# Shaping a minibinder against a Chitinophaga immunity protein

The target is immunity protein 50 of a polymorphic toxin system from Chitinophaga, possibly a single domain of it. The site combines an exposed β-strand edge with neighboring strands and loops.

Target sequence: MSKEIIDKINSITKGLHFFEFSVLSYKKGILEIAGSKDMIYYRNIKIIFRDVYAIIGTLEWKIIPDELCVDVIPYEDAKDLTSGYWFYSDLSVFKFNCDDTLPTYIIAKTIELEEQLLAQYELE

Starting binder, 91 residues: NDIDEIIEEVEEMLVEKLKDADDDDDKIKVFEEVIEFVREKIDDDDADELMEVGFQVIRIFGKLTGGKNYRFINIYLDDGEPYFKLAPIPQ

The predicted pose of the binder on its target:
């Protein structure tokens, strides 16, 4: 369920002063985004969007400290992003809040999270 | 692989054409020219291929011009050509 994944991503970034996202790849409707601390924090996650309809934003961005890094927003709040091309039933609009640029929006059916290397980088 | 060859040509075109681009308007024109090249090489019935290669144009363009300098709009249209648009981000 998208809500569980969104909550988990936000929980991973909660309390962090610095965390970056970078688009890795897009192929056959699958979009992969890497998230990591800088080398000092040693955390790495991958977010996977499937059946991607739209990508609106930049290829790299930083979280805003003390804010949610990603959320699902209502279709009505996003309908103007697609220049009048509307798709309804099974798509969600994922909004990434970005510190040094405009928000990045991904419109897709599903979101998944891989916590690769996160346990390796969560050293005490 | 025909897609890999197109991507190599796109990269070469971007590197060469961006050398002569002085401002955002020139760079956006280069982006548009390369997208048109892609549309000429890929059948419009192959929307997945257009999206894949179009995204590579965006990615290579961003690396060459700075990843935070431009906002990309990329929309997959089920029964039409994928839409690609580029706008500068105000400083």
């Amino acid at each position: 369920m998208s809500k569980e994944i969104i909550d988990k991503i936000n929980s991973i970034t909660k309390g962090l002063h610095f965390f970056e996202f970078s688009v890795l790849s897009y192929k056959k409707g699958i979009l992969e985004i890497a998230g990591s601390k800088d080398m000092i924090y040693y955390r790495n996650i991958k977010i996977i969007f499937r059946d991607v309809y739209a990508i609106i934003g930049t290829l790299e961005w930083k979280i805003i400290p003390d804010e949610l890094c990603v959320d699902v927003i209502p279709y009505e709040d996003a309908k103007d992003l697609t220049s009048g091309y509307w798709f309804y039933s099974d798509l969600s609009v994922f909004k990434f809040n970005c510190d040094d640029t405009l928000p990045t929006y991904i419109i897709a059916k599903t979101i998944e999270l891989e916590e690769q290397l996160l346990a390796q980088y969560e050293l005490e | 692989n025909d897609i890999d060859e197109i991507i190599e040509e796109v990269e070469e075109m971007l590197v060469e054409k961006l050398k002569d681009a002085d401002d955002d308007d020139d760079k956006i024109k280069v982006f548009e020219e390369v997208i048109e090249f892609v549309r000429e090489k890929i059948d419009d019935d192959d929307a997945d291929e257009l999206m894949e290669v179009g995204f590579q144009v965006i990615r290579i363009f961003g690396k060459l011009t700075g990843g935070k300098n431009y906002r990309f709009i990329n929309i997959y249209l089920d029964d039409g050509e994928p839409y690609f648009k580029l706008a500068p981000i105000p400083q």

The binder's first strand pairs with the target's Tyr53 to Gly57, while its third helix lies against the target's Val23 to Lys27 and Leu59. All structures here are computed, as is every verdict on whether binding rises, falls or holds; nothing is measured.

## The loop and helix beside the strand

The first candidate is Gly67→Glu, at a binder loop residue that only brushes the target's Thr58 and Leu59. With this change, the predicted complex seems about as tightly bound as the start. The glutamate rests against the target's Glu60, where charge repulsion may cancel the benefit of added contact. The starting design stays.

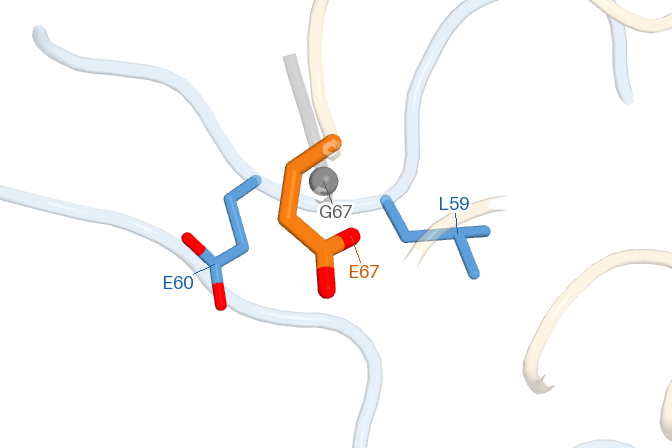
Gly67→Glu near the target's Leu59 and Glu60, with the old residue gray, the new orange and the target's residues blue. Throughout, dashed lines are the polar contacts of just the one model drawn; the text follows the consensus of the predictions, so the two can differ.

Phe55→Val replaces a ring on the binder's helix that contacts the target's Val23, Ser25, Tyr26 and Leu59. The variant is predicted to bind about as tightly as the start. Valine reaches only Tyr26, but gains elsewhere, including a hydrogen bond from binder Tyr76 to that tyrosine, may compensate. Phenylalanine stays.

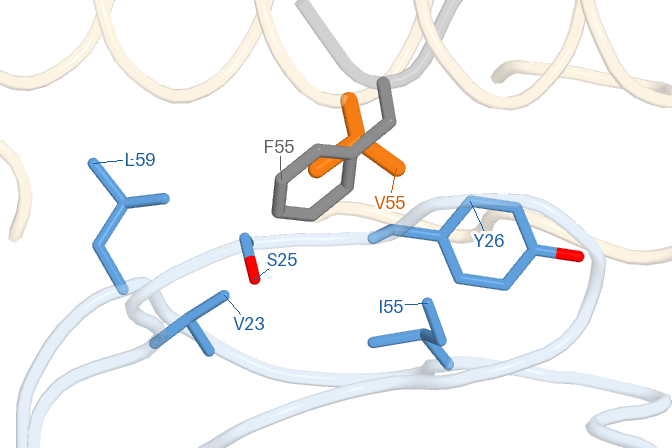
Phe55→Val with the target's Val23, Ser25, Tyr26, Ile55 and Leu59.

## Along the paired strand

Binder Asn74 shares a backbone hydrogen bond with the target's Ile55. For Asn74→Asp, the model expects binding to fall. The bond survives, but binder Tyr76 loses its packing against the target's Tyr53. Aspartate is a poor strand former, and its charge is probably unwelcome beside an isoleucine. The change is dropped.

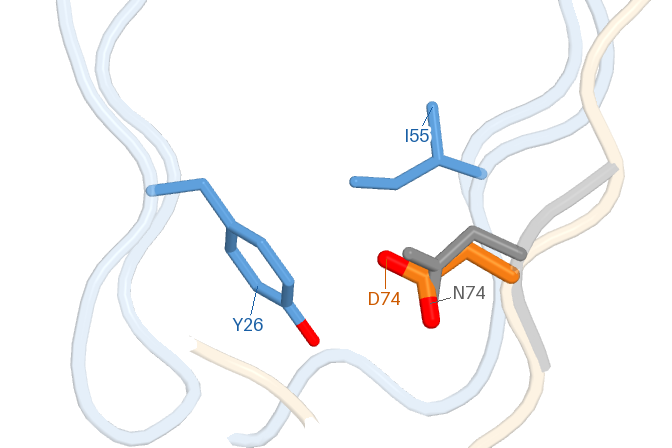
Asn74→Asp with the target's Tyr26 and Ile55.

Phe72→Tyr adds a hydroxyl to a binder residue that pairs with the backbone of target Gly57 and leans on target Leu59. The modelled complex seems about as tightly bound as before. Tyrosine preserves these interactions, suggesting that the hydroxyl fits in this setting, but it is not adopted.

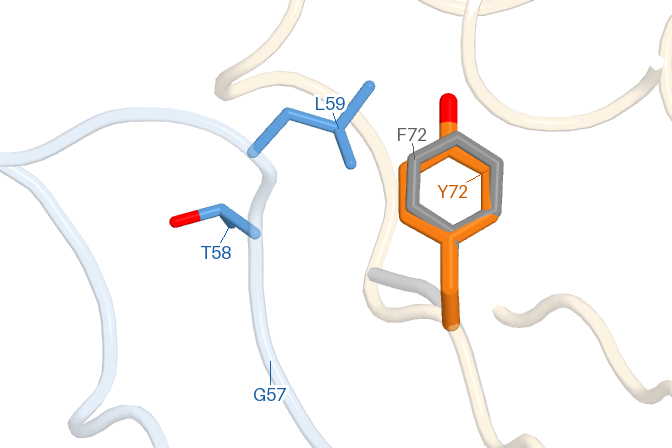
Phe72→Tyr with the target's Gly57, Thr58 and Leu59.

Leu77→Ile alters the binder side chain that meets the target's Tyr85. This variant is predicted to bind about as well as the start. Isoleucine makes no consistent contact with the target, so the Tyr85 contact appears dispensable. Leucine remains.

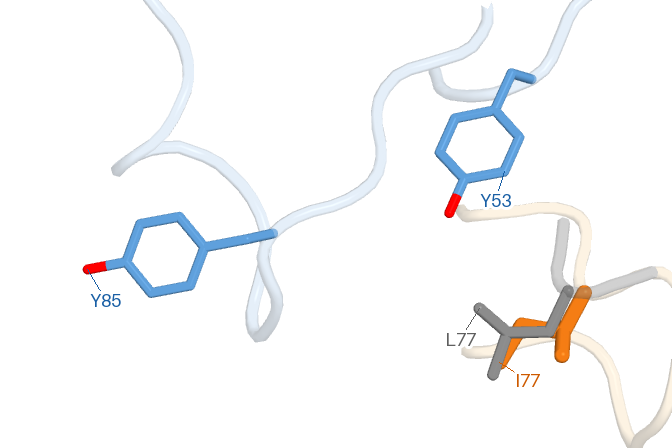
Leu77→Ile with the target's Tyr53 and Tyr85.

Asn74→Val returns to the binder residue paired with target Ile55. The model expects binding to rise. The backbone bond persists, binder Gly67 gains one with target Leu59, and binder Phe55 trades target Leu59 for Leu31. Unlike asparagine or aspartate, valine is nonpolar and favors strands, so it may steady the pairing. This becomes the best design so far.

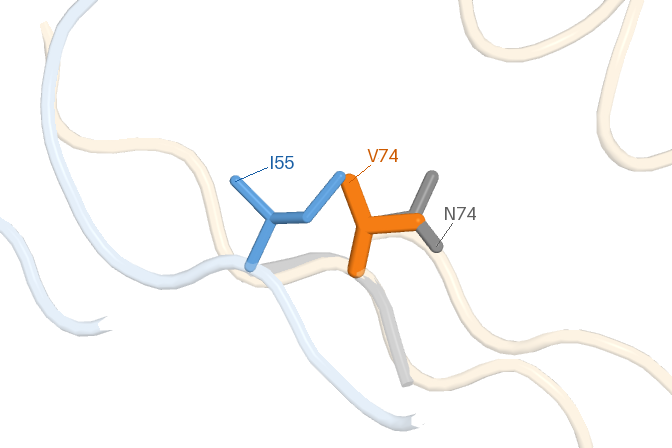
Asn74→Val beside the target's Ile55.

## Around the target's Tyr26 and Tyr53

Met51→Phe swaps the flexible side chain on the binder's helix that lies against target Tyr26. With this change, the predicted complex seems more loosely bound than the best design so far. The ring touches both Tyr26 and Ile55 of the target, but binder Arg59 loses its hydrogen bond to the target's Leu24 backbone. The rigid ring may nudge the helix out of place. Methionine is kept.

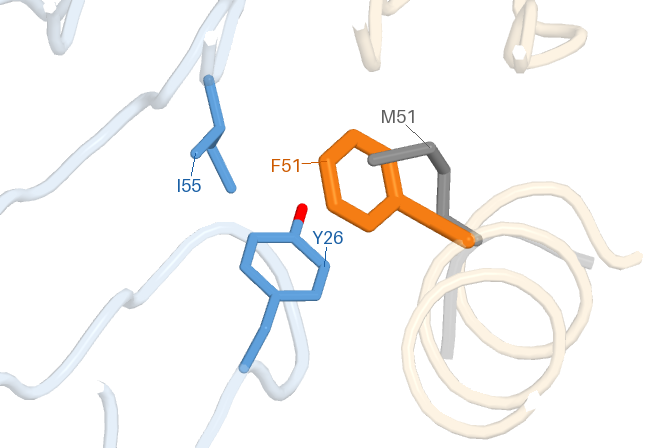
Met51→Phe with the target's Tyr26 and Ile55.

Ile75→Phe enlarges a binder strand residue now touching the target's Tyr53, Thr82 and Tyr85. The variant is predicted to bind more tightly than the best design so far. The ring keeps Tyr53 and Thr82, leaves Tyr85 and reaches Ala54 and Ser83, while binder Tyr76 gains a hydrogen bond with Tyr53. It probably fills the space between the target's strand and loop better. The best design so far now carries Asn74→Val/Ile75→Phe.

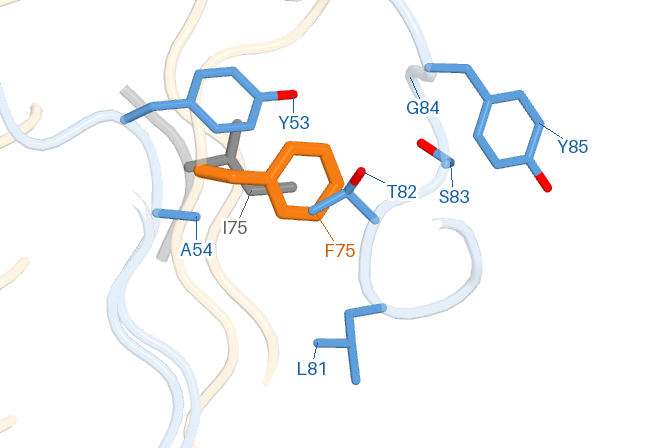
Ile75→Phe among the target's Tyr53, Ala54 and Leu81 to Tyr85.

## Toward the ends of the strand

Binder Arg71 lies against the target's Gly57. For Arg71→Asn, the model expects binding to fall sharply. Asparagine still touches Gly57, but binder Phe72 loses packing against target Ile55 and Gly57, and binder Gly67 loses its bond to target Leu59. Arginine's long, flexible side chain may help seat this end of the strand, and it is retained.

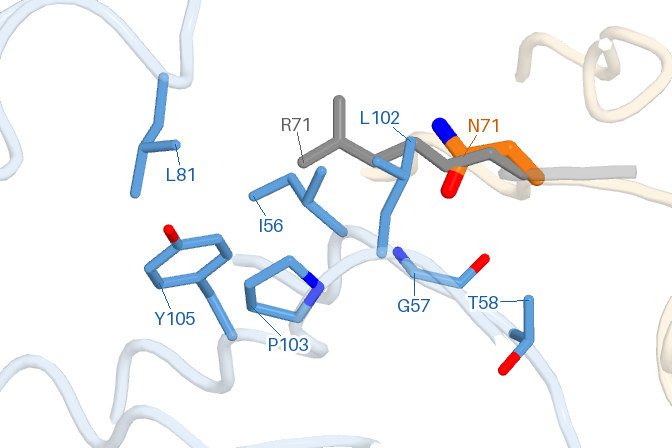
Arg71→Asn near the target's Ile56, Gly57, Leu102 and Pro103.

Leu77→Lys puts a charge where the binder now just grazes target Ser83. The modelled complex seems about as tightly bound as the best design so far. Like isoleucine earlier, lysine finds no lasting partner on the target, suggesting that this position contributes little. The change is not kept.

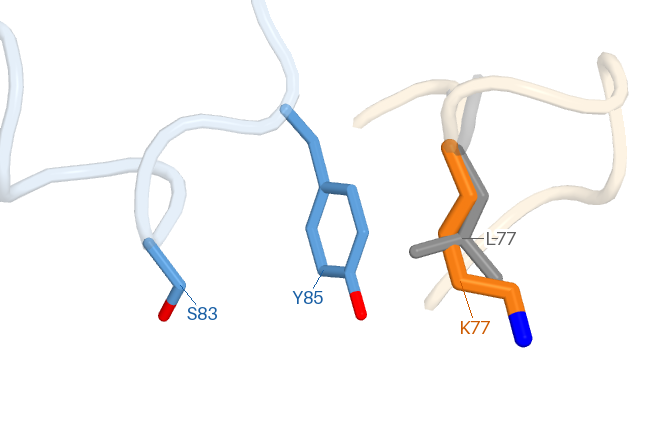
Leu77→Lys near the target's Ser83 and Tyr85.

Tyr70→Val shrinks a binder strand residue in only marginal contact with target Gly57 and Thr58. The variant is predicted to bind far less tightly than the best design so far. Valine still skims Thr58, but the preceding binder loop lets go: Gly67 loses its bond to target Leu59, and Lys68 leaves target Glu60. The tyrosine may brace that loop from within the binder, and it stays.

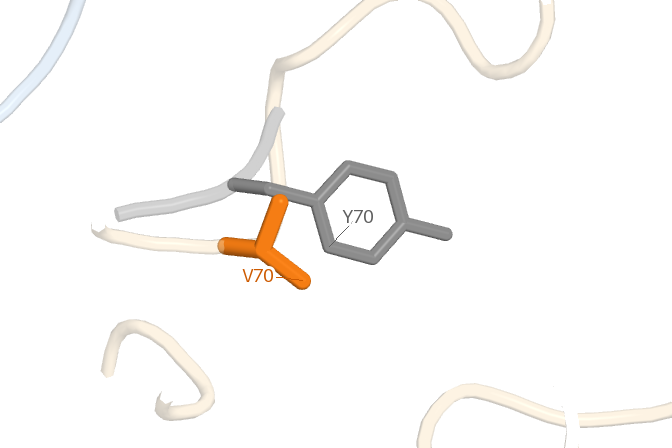
Tyr70→Val, with no target residue near enough to be drawn.

Binder Asp78, in the loop after the strand, lightly touches target Gly84 and Tyr85. For Asp78→Gly, the model expects a large drop in binding. Glycine only grazes target Tyr53, while binder Phe55 and Phe75 lose contact with target Ile55 and Ser83, respectively. These shifts hardly explain so large a fall, though glycine may leave the loop too flexible. Aspartate remains.

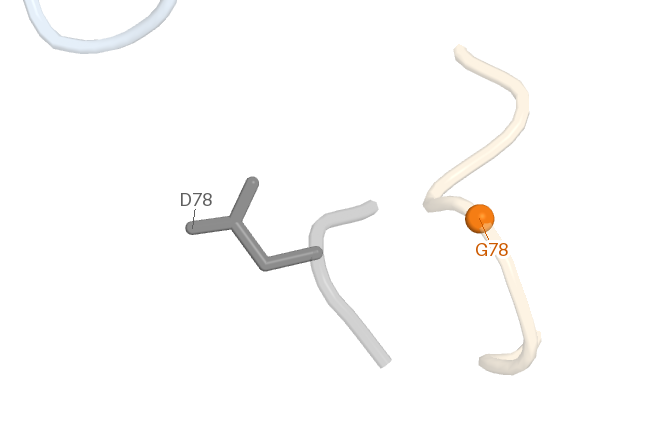
Asp78→Gly, with the old binder laid onto the new pose and no target residue within drawing range.

Arg71→Phe places a ring at the binder position resting on target Gly57. With it, the predicted complex seems much more loosely bound. The ring also reaches target Ile56 and Leu102, yet the binder's Gly67 bond to target Leu59, Lys68 contact with target Glu60 and Arg59 bond to target Leu24 disappear. Taken with the asparagine result, this suggests that arginine's reach or charge matters more than extra hydrophobic contact. Arginine stays.

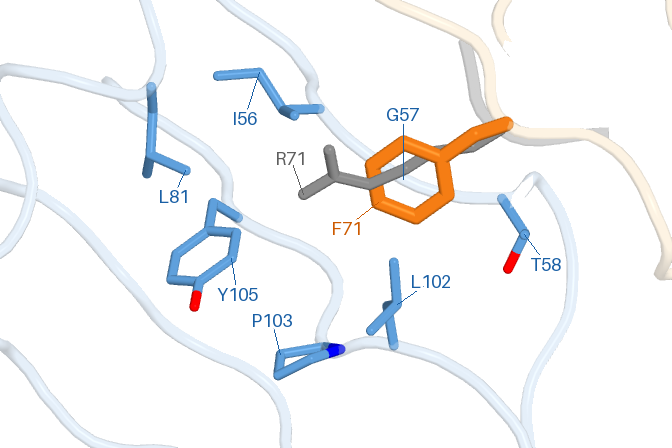
Arg71→Phe near the target's Ile56, Gly57, Leu102 and Pro103.

## Around the target's Leu59 and Glu60

Phe72→Tyr is now tried alongside Val74 and Phe75, where the binder's ring nestles against target Ile55, Gly57, Thr58 and Leu59. The variant is predicted to bind far less tightly than the best design so far. Tyrosine keeps the backbone bond to Gly57 but loses that packing, and binder Gly67 loses its bond to target Leu59. The same change was neutral earlier, so the snugger setting may leave no room for a hydroxyl. Phenylalanine is retained.

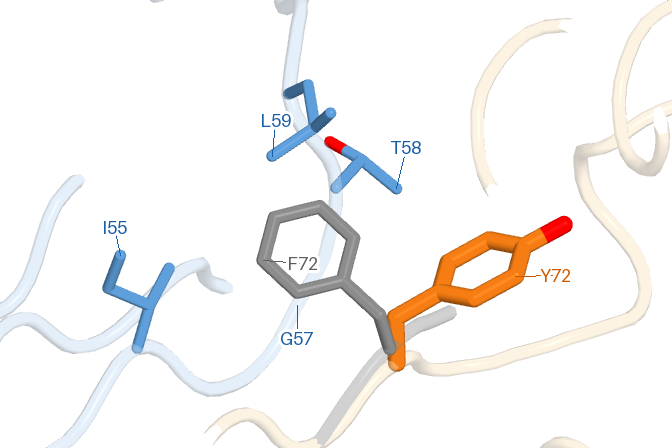
Phe72→Tyr with the target's Ile55, Gly57, Thr58 and Leu59.

Arg59 on the binder's helix hydrogen-bonds to the backbone of target Leu24. For Arg59→Leu, the model expects binding to rise. Leucine gives up that bond and settles against the target's Val23 and Leu59. Binder Ile58 also regains target Leu59, and binder Gly67 adds a backbone bond with target Glu60. Covering this hydrophobic patch is probably worth more than the polar contact. The change joins the best design so far.

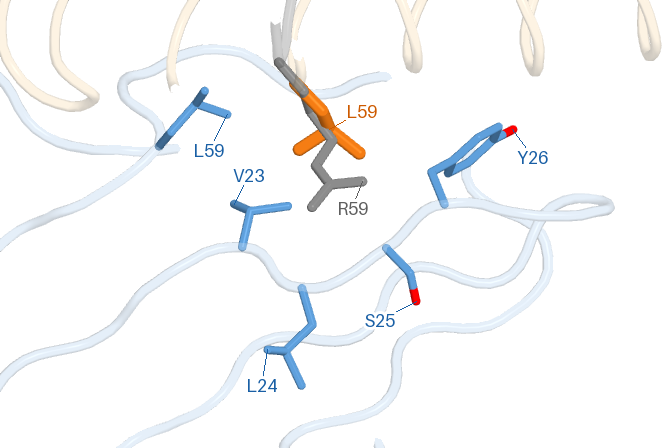
Binder Arg59→Leu with the target's Val23 to Tyr26 and Leu59.

Lys68→Arg alters a binder loop residue that touches target Glu60, forms a salt bridge with Asp100 and sits near the positively charged Lys62. The modelled complex seems about as tightly bound as before. Arginine forms salt bridges with target Glu20, Glu60 and Asp100 and remains near Lys62. Such bridges may add little if water competes for them. Lysine is kept.

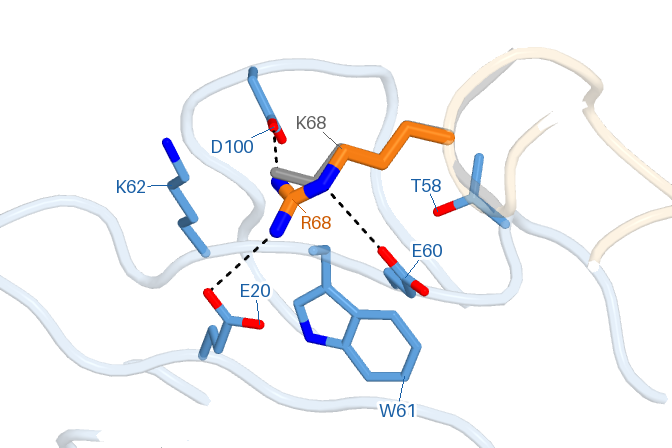
Lys68→Arg near the target's Glu20, Glu60, Lys62 and Asp100.

## What the target wants

The best design overall carries Arg59→Leu/Asn74→Val/Ile75→Phe. It is predicted to bind far better than the start, and its modelled interface is confident.

Final sequence: NDIDEIIEEVEEMLVEKLKDADDDDDKIKVFEEVIEFVREKIDDDDADELMEVGFQVILIFGKLTGGKNYRFIVFYLDDGEPYFKLAPIPQ

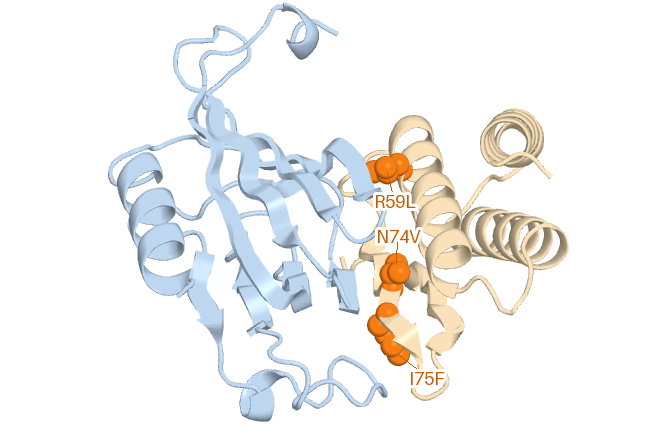
The whole final complex, with the target pale blue, the binder pale orange and the changed side chains as orange spheres.

The predictions favor a binder strand paired through positions 72, 74 and 76 with the target's Gly57, Ile55 and Tyr53. They prefer nonpolar valine at binder position 74, phenylalanine at 75 beside the target's Thr82 loop, and, once those are present, phenylalanine at 72. On the helix, they favor leucine at 59 against target Val23 and Leu59, and flexible methionine at 51 against target Tyr26.

Binder Arg71, Tyr70 and Asp78 appear worth preserving, the first two perhaps because they hold the Gly67 loop against the target. Lysine and arginine serve about equally at binder position 68, and positions 55, 67 and 77 tolerated the changes tried. The predictions argue against aspartate at 74, phenylalanine at 51 or 71, asparagine at 71, tyrosine at a snugly packed 72, and trimming side chains at 70 or 78 just because they make little direct contact.